# Mutating a helical minibinder against a lipocalin-like domain

The site on this lipocalin-like domain-containing protein from Cytophagales posed a problem of mixed chemistry. It consisted largely of loops, where acidic and basic side chains lay among threonines, exposed backbone and small hydrophobic patches. A 67-residue minibinder had to cover the nonpolar surface while accommodating the polar groups beside it.

Target sequence: MKRYLLSYTLLALTVLMAGSCKKPNSKPVSEIIRKVWTVNTVKENNTLVYTKGGASNIKTTYSKFKLDLSNTAQQTVRWTAIDDVTFVGNWTISSDNKKLTLTNLQPQPTGSNGTVEFNINGSPTETQLNLTRTTPDPKTGNTNNEYQLVNP

Starting binder sequence: MPLPADYRSYAAYLRARMRWNERYMGRLMRRLQRESGAAAERLRRRLSRAHDRQLELDHRFERYHLQ

Computed backbone of the complex, before any changes:
Amino acid sequence: MKRYLLSYTLLALTVLMAGSCKKPNSKPVSEIIRKVWTVNTVKENNTLVYTKGGASNIKTTYSKFKLDLSNTAQQTVRWTAIDDVTFVGNWTISSDNKKLTLTNLQPQPTGSNGTVEFNINGSPTETQLNLTRTTPDPKTGNTNNEYQLVNP
Amino acid sequence: MPLPADYRSYAAYLRARMRWNERYMGRLMRRLQRESGAAAERLRRRLSRAHDRQLELDHRFERYHLQ
């Protein structure tokens, strides 16, 4: 009897403390991602080819990759690809927060007609944006690319 | 810079070069998974050169607005 009363009291306190935990960040994804993103890791066809600070990276040019979504006046993107070419255009997020689309890109990435789309993997945070390109990337030999992006 | 006189042939040539290089990099990547030491270092250098070639070929598509 006394053991159960003490255990019930501790359980009730734990539930109350757990119920008072703050919710995850409630900012819209479109605001969370308004940052400059660089690569932490890249997989090409599920093969890890780059890790930031890695000693034996297969594709070191990913150190040049930059996705700048930080323009506060408009949804303008500046995307620097692995060959140091910068594409300028606009970006949008789908209503379900599962797609990031770059449009009106100039110059046009090969085969893109000015549009490149990414699936957003999981939920972005202030420091991490995980993307999968929805089309093969000609610059990498038509691989299917998955990016772990970070800020800073 | 103006396109070559037969731009369909030039684009077809570049696509053929890129497809060959894509297959070549795939072969090198598979070999690299099986190698270590000096052999792996040689394969990484060959991959690096093939990667630079892919970027150069792709850049020509963008520079000349080829599709």

The binder initially engaged through two helices. The first touched target Thr47, Ile58, Pro138, Gly141 and Asn142, while the second ran from target Ile58 past Thr61, Asp83 and Lys139 to Thr110. Each candidate was made from the incumbent, the best design so far, and compared with it; all mutations were in the binder. Every structure and binding outcome here was predicted by computer, and none was measured.

## Glu22Ala

Glu22Ala, in the first helix, improved predicted binding. The glutamate had rested against target Gly141 and Asn142 and hydrogen-bonded to the latter. Alanine kept only the Gly141 contact, and binder Met29 lost touch with target Ile58. A small, helix-favoring residue may have suited this close approach better than a carboxylate that is costly to desolvate. This candidate became the incumbent.

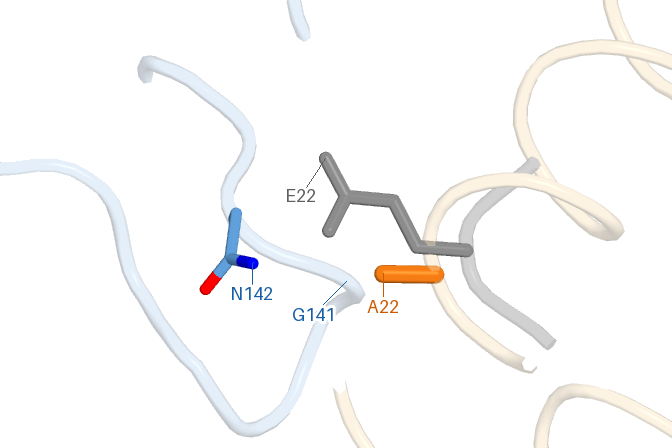
Glu22Ala beside target Gly141 and Asn142, with the old side chain gray, the new one orange and target residues blue. The close-ups each come from a single predicted structure, whose polar contacts are dashed; a bond that most other predictions lack is treated as absent in the text.

## Arg44Ile

With Arg44Ile, in the second helix, predicted binding was sharply reduced. The arginine had only grazed target Ser56, yet the variant could not be placed reliably on the target. So faint a contact did not explain the loss, and the mutation was dropped.

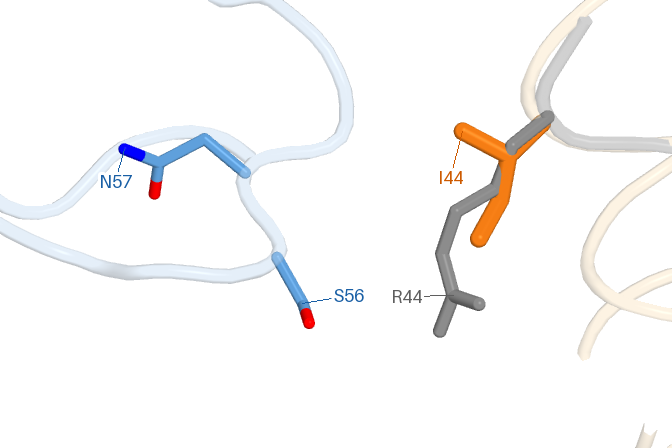
Arg44Ile laid onto the earlier design's pose, near target Ser56 and Asn57.

## His51Leu

His51Leu left predicted binding essentially unchanged. Leucine preserved the histidine's contact with target Lys59 but could not hydrogen-bond to target Thr61. Elsewhere, binder Gln54 met target Lys139, while binder Leu47 left target Ile58 and binder Glu62 lost its bond to the target Thr110 backbone. The histidine's hydrogen bond appeared dispensable when a neutral residue still packed here. The incumbent stayed.

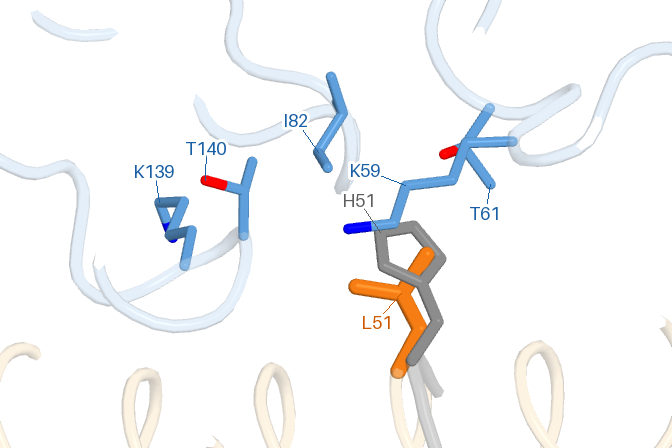
His51Leu among target Lys59, Thr61 and Ile82.

## Leu32Phe, Leu55Val, Phe61Met and Glu62Arg

Combining Leu32Phe, Leu55Val, Phe61Met and Glu62Arg greatly reduced predicted binding. Phe32 added target Thr47 to the leucine's Ile58 contact, but Val55 traded target Ile82, Asp83 and Lys139 for Thr61, and Met61 let go of target Thr110. Arg62 bonded to the target Asp83 backbone and touched Val85, abandoning the glutamate's salt bridge to Lys139 and its contacts with Phe87, Pro109 and Thr110. The second helix's rearranged contacts were a plausible cause, though no mutation could be singled out. The set was discarded.

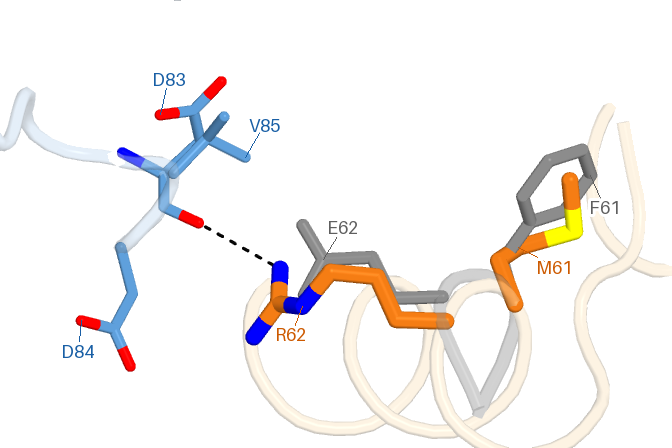
Glu62Arg and Phe61Met near target Asp83 and Val85, with the old binder laid onto the new pose.

## Arg44Leu, Leu55Ser, Asp58Asn and Phe61Leu

Predicted binding was heavily reduced by Arg44Leu, Leu55Ser, Asp58Asn and Phe61Leu, all in the second helix. No dependable complex emerged. Serine removed most of the nonpolar surface that had met target Ile82, and asparagine removed the charge that had paired with target Lys139. Either could have mattered, as could losing binder Arg44 again. None was kept.

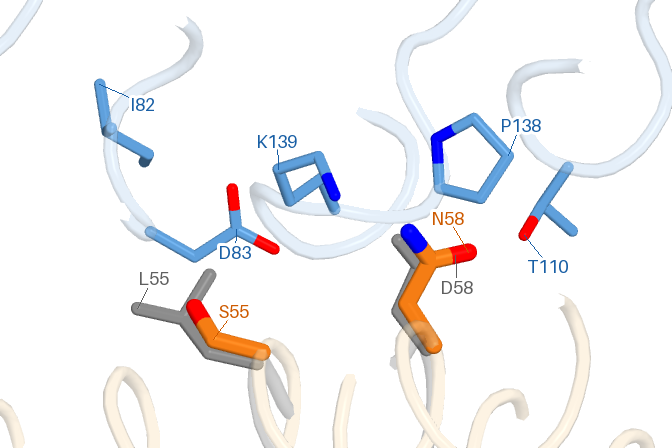
Leu55Ser and Asp58Asn laid onto the earlier design's pose, near target Ile82, Asp83 and Lys139.

## Glu62Asp and Gln67His

Glu62Asp with Gln67His reduced predicted binding. Aspartate retained the charge but, being one methylene shorter, only brushed target Gln108, whereas glutamate had reached target Phe87, Pro109, Thr110 and Lys139. At the binder's C-terminus, histidine met target Gln108 where glutamine had held no lasting contact. Reach seemed to matter at position 62, although the histidine might have contributed to the loss. The pair was set aside.

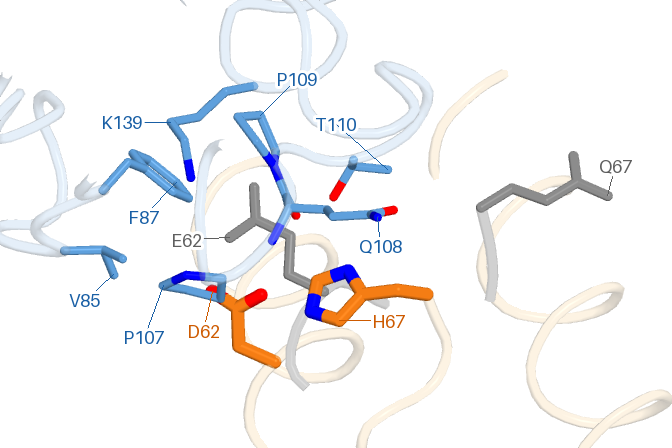
Glu62Asp and Gln67His near target Phe87, Gln108, Thr110 and Lys139.

## Asp58Gln

On its own, Asp58Gln reduced predicted binding severely, leaving the binder's placement uncertain. This second-helix aspartate had formed a salt bridge with target Lys139 and a hydrogen bond with target Thr110, despite lying near the like-charged target Asp83. Glutamine was both neutral and longer, so the result suggested that a short carboxylate was worth that repulsion. Aspartate was retained.

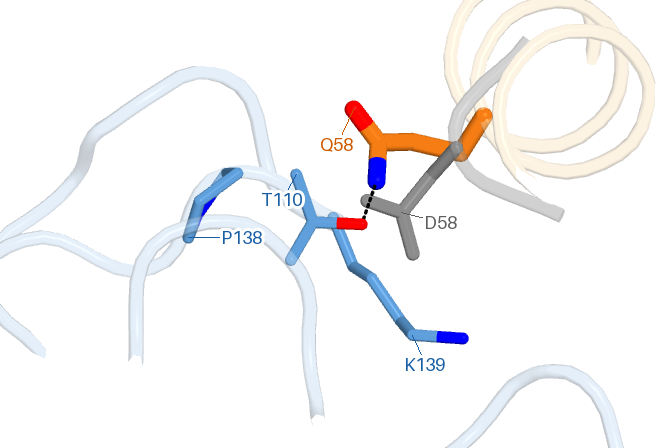
Asp58Gln near target Thr110, Pro138 and Lys139.

## Leu55Ile and Phe61Ser

After Leu55Ile and Phe61Ser, predicted binding was about the same. Isoleucine reproduced leucine's packing against target Ile82, Asp83 and Lys139, while serine gave up the ring's contact with target Thr110. Binder Glu62 lost target Phe87 and its Lys139 salt bridge, but also moved clear of Asp83; binder Met25 and Gln54 picked up target Thr140 and Lys139, respectively. Neither the ring nor that salt bridge looked indispensable in this setting. The incumbent held.

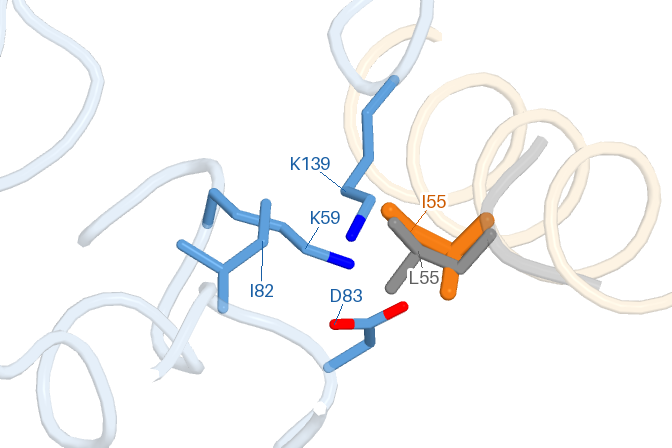
Leu55Ile beside target Ile82, Asp83 and Lys139.

## Met29Trp and Gln67His

The pairing of Met29Trp and Gln67His reduced predicted binding. In the first helix, methionine had touched target Thr47; tryptophan also hydrogen-bonded to it and spread onto target Val49 and Ile58. Like the glutamine before it, His67 found no stable partner. The added contacts did not account for the decline, and neither mutation was adopted.

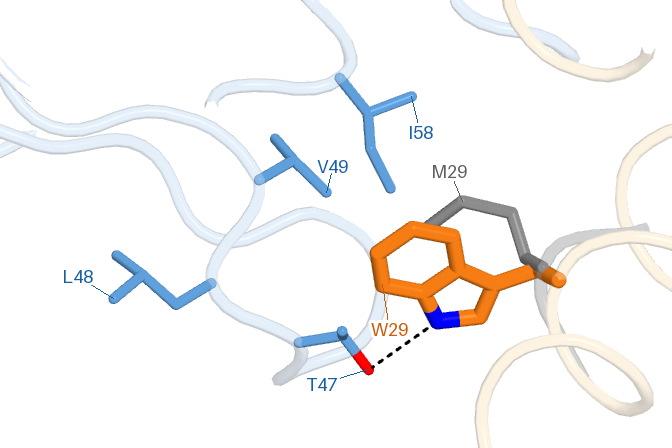
Met29Trp near target Thr47, Val49 and Ile58.

## Met18Tyr, Gln33Ala, Asp58Gln and Glu62Gln

A large reduction in predicted binding followed Met18Tyr, Gln33Ala, Asp58Gln and Glu62Gln, and no binding mode could be trusted. In the first helix, the mutations enlarged the residue beside target Pro138 and removed a hydrogen bond to target Thr47. In the second, they neutralized both carboxylates facing target Lys139. Asp58Gln had done comparable damage alone, so little could be learned about the others. The candidate was rejected.

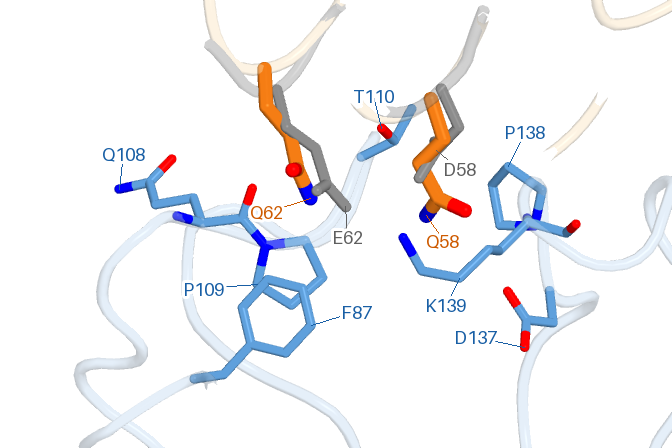
Glu62Gln and Asp58Gln laid onto the earlier design's pose, near target Pro109, Thr110 and Lys139.

## Arg44Lys, Leu55Lys, Phe61Met and Glu62His

Together, Arg44Lys, Leu55Lys, Phe61Met and Glu62His reduced predicted binding steeply. The binder had no convincing position on the target. Lys55 put a positive charge where leucine had touched target Ile82 and Lys139, and His62 removed a negative charge near that same lysine. Repulsion was plausible, but its share could not be separated from the other changes. The incumbent remained.

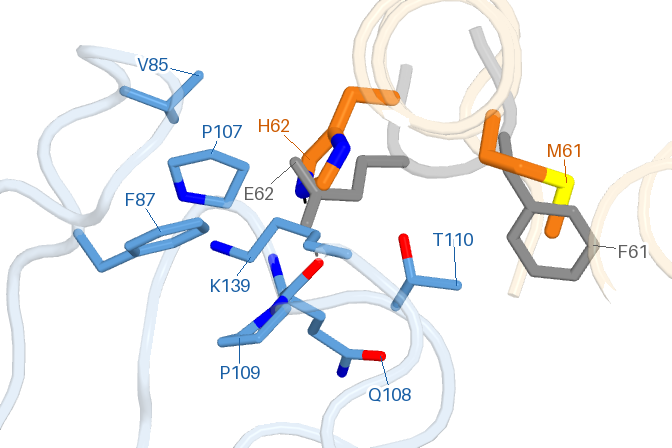
Glu62His and Phe61Met near target Phe87, Thr110 and Lys139.

## Met29Phe, Gln33Glu, His51Tyr and Asp52Ser

Predicted binding was reduced with Met29Phe, Gln33Glu, His51Tyr and Asp52Ser. Phe29 extended from target Thr47 onto Val49 and Ile58. Tyr51 kept the histidine's interactions with target Lys59 and Thr61 and added Ile82 and Thr140. Glu33 lost the glutamine's hydrogen bond to target Thr47, while position 52 stayed unengaged. Broader aromatic packing again came without a gain, for reasons the contacts left unclear, and the set was dropped.

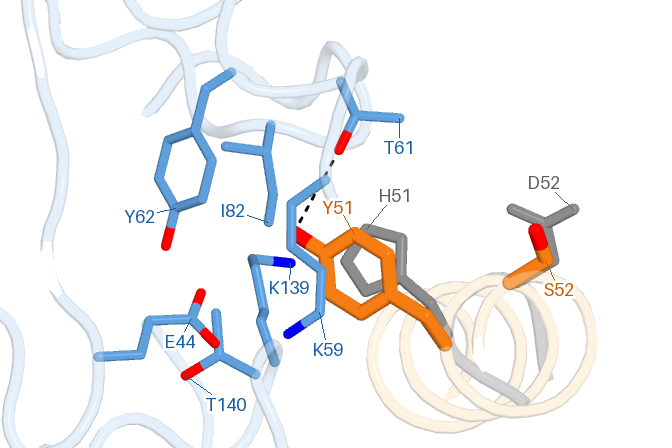
His51Tyr and Asp52Ser near target Lys59, Thr61, Ile82 and Thr140.

## Met29Ile, His51Asp, Asp58Trp and Gln67Leu

Met29Ile, His51Asp, Asp58Trp and Gln67Leu left predicted binding much reduced, with no credible docked arrangement. Tryptophan could not supply the aspartate's salt bridge to target Lys139, and Asp51 placed a charge where histidine had packed against target Lys59. The loss agreed with earlier replacements of binder Asp58 without isolating that position. Nothing was carried forward.

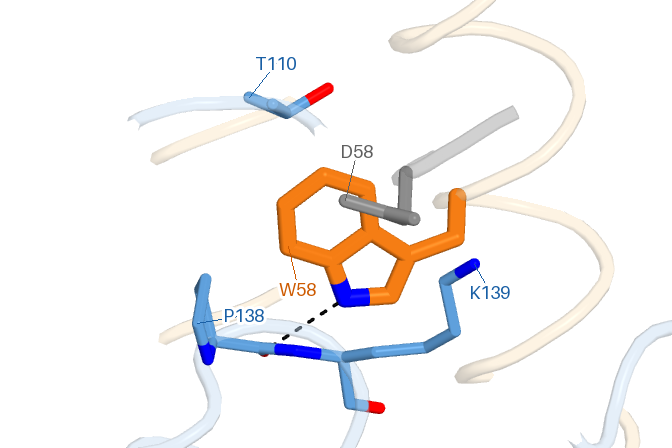
Asp58Trp near target Thr110, Pro138 and Lys139.

## Ala22Leu, Met29Ile, Gln54Glu and Asp58Tyr

With Ala22Leu, Met29Ile, Gln54Glu and Asp58Tyr, predicted binding was drastically reduced and the complex was poorly defined. Leu22 added bulk beside target Gly141, and Glu54 lacked the amide donor with which glutamine had bonded to the target Pro138 backbone. Tyr58 removed the short carboxylate once more, which might have been enough by itself. The incumbent was kept.

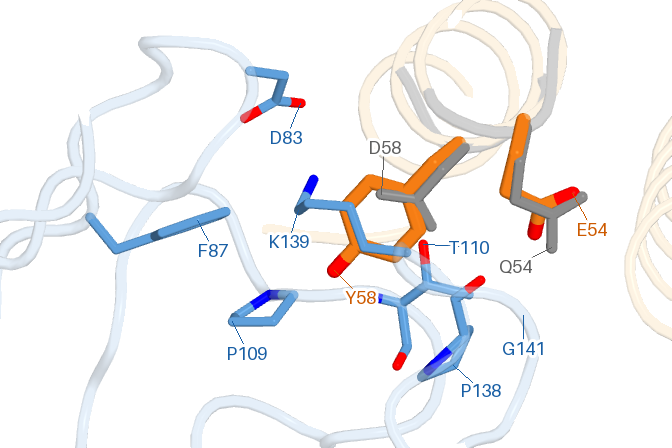
Asp58Tyr and Gln54Glu laid onto the earlier design's pose, near target Thr110, Pro138 and Lys139.

## Arg44Tyr, Phe61Met, Glu62Lys and Gln67Met

The combination of Arg44Tyr, Phe61Met, Glu62Lys and Gln67Met strongly reduced predicted binding. No reliable interface was obtained. Lys62 reversed a charge that had complemented target Lys139, but binder Arg44 was also gone, and every candidate lacking it had fared this poorly. Either explanation fitted, and the set was discarded.

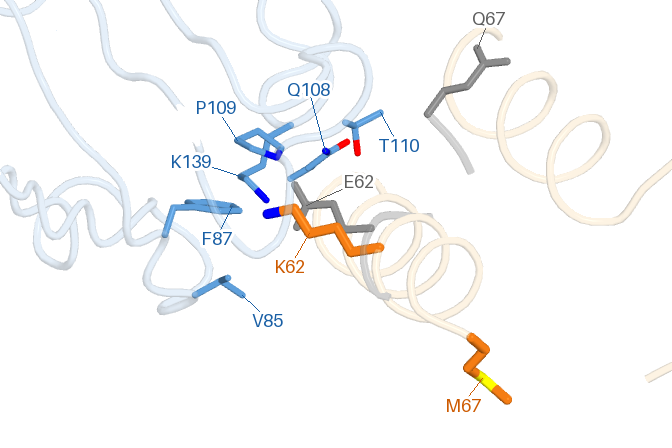
Glu62Lys and Gln67Met laid onto the earlier design's pose, near target Phe87, Thr110 and Lys139.

## His51Lys

The single mutation His51Lys greatly reduced predicted binding and left the binder without a settled placement. Histidine had lain against target Lys59 and bonded to target Thr61. Because leucine had been tolerated without that bond, a positive charge pressed close to Lys59 was the likelier problem. Histidine stayed.

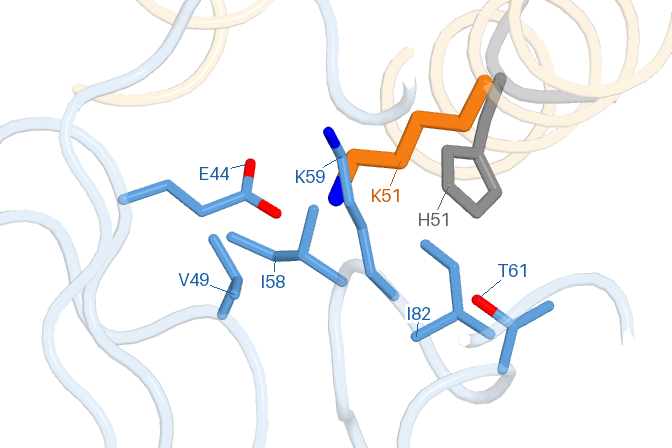
His51Lys laid onto the earlier design's pose, near target Glu44, Lys59 and Thr61.

## Met29Arg and Glu35Ala

Met29Arg with Glu35Ala improved predicted binding. Arginine preserved methionine's contact with target Thr47 and added a salt bridge to target Glu44 and a hydrogen bond to the target Thr140 backbone. Position 35, in the loop between the helices, had no persistent contact before or after. Arginine probably helped by reaching polar partners that the aromatic replacements had missed, though the alanine's effect was not separated. The pair entered the incumbent.

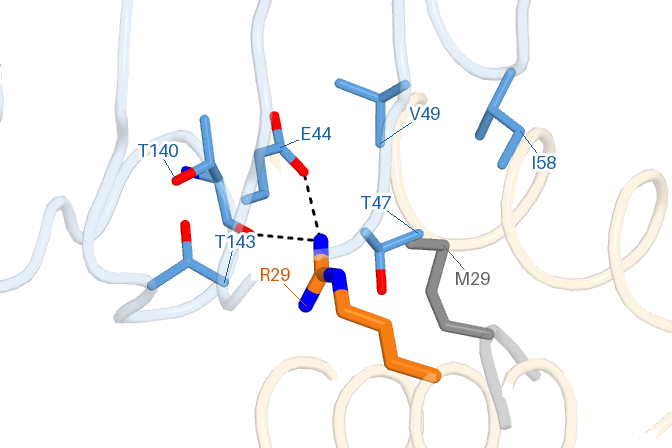
Met29Arg near target Glu44, Thr47 and Thr140.

## Ala39Glu

Predicted binding was effectively unchanged by Ala39Glu. Neither side chain engaged the target from this spot early in the second helix, so the added charge presumably faced solvent. It was not carried forward.

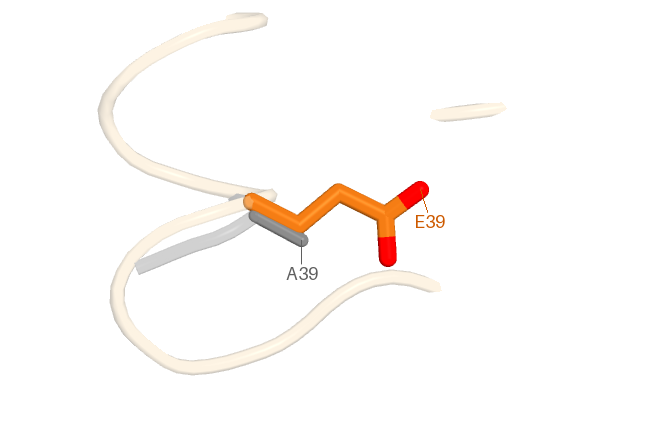
Ala39Glu, with no target residue close enough to be drawn.

## Met18Leu, Met25Gln, Asp52Phe and Gln54Phe

Introducing Met18Leu, Met25Gln, Asp52Phe and Gln54Phe improved predicted binding. The binder shifted on the target. Leu18 released target Pro138, and Gln25 exchanged packing at target Gly141 for a hydrogen bond to Lys59. Phe52 settled against target Thr61, replacing a salt bridge that aspartate had made with Lys59 in the incumbent. Phe54 lay against target Lys139, giving up glutamine's contacts with Pro138 and Gly141.

Binder Arg29 gained packing on target Glu44 and Thr143, although it neared the positive Lys59. Binder His51 lost contacts with target Glu44 and Thr140, and binder Leu55 left target Ile82. The rings may have helped by covering the nonpolar parts of threonine and lysine, but the credit belonged to the whole set, which became the incumbent.

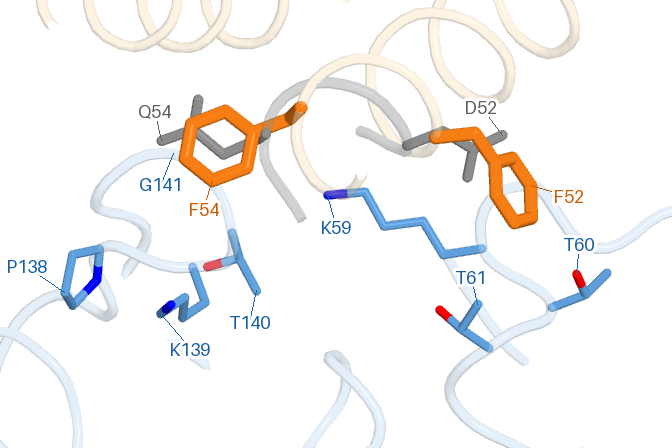
Gln54Phe and Asp52Phe near target Lys59, Thr61 and Lys139.

## The final design and the target's preferences

The best design carried Met18Leu, Glu22Ala, Met25Gln, Met29Arg, Glu35Ala, Asp52Phe and Gln54Phe. Its predicted binding was greatly improved over the start, and its interface was modelled with confidence.

Final binder sequence: MPLPADYRSYAAYLRARLRWNARYQGRLRRRLQRASGAAAERLRRRLSRAHFRFLELDHRFERYHLQ

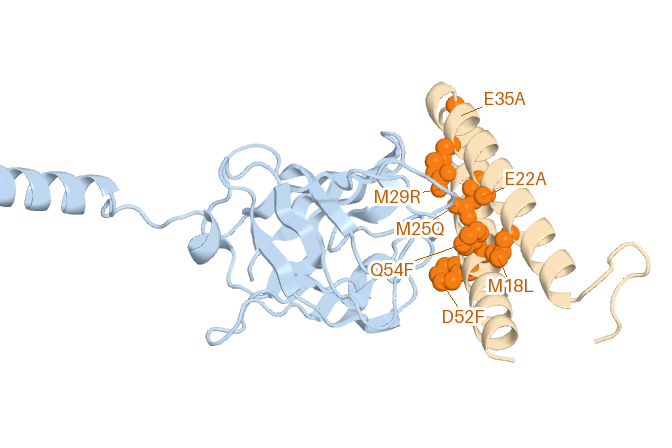
The final complex, with the target pale blue, the binder pale orange and side chains that differ from the start as orange spheres.

The predictions favored a short carboxylate at binder position 58, paired with target Lys139, and less conclusively a longer one at 62, reaching target Thr110 and Lys139. They also favored keeping binder Arg44, which in the final model bonded to the target Ser56 backbone and joined binder Leu47 and Ser48 around target Ile58. Position 51 accepted histidine or leucine against target Lys59, position 55 accepted leucine or isoleucine near target Asp83, and position 22 did best with a small alanine beside target Gly141.

Combined mutations supported arginine at binder position 29 facing target Glu44, glutamine at 25 facing target Lys59, and phenylalanines at 52 and 54 against target Thr61 and Lys139. The predictions argued most clearly against replacing binder Asp58 or Arg44 and against lysine at 51. More tentatively, they disfavored positive charge at 55 or 62 and aromatic bulk at 29.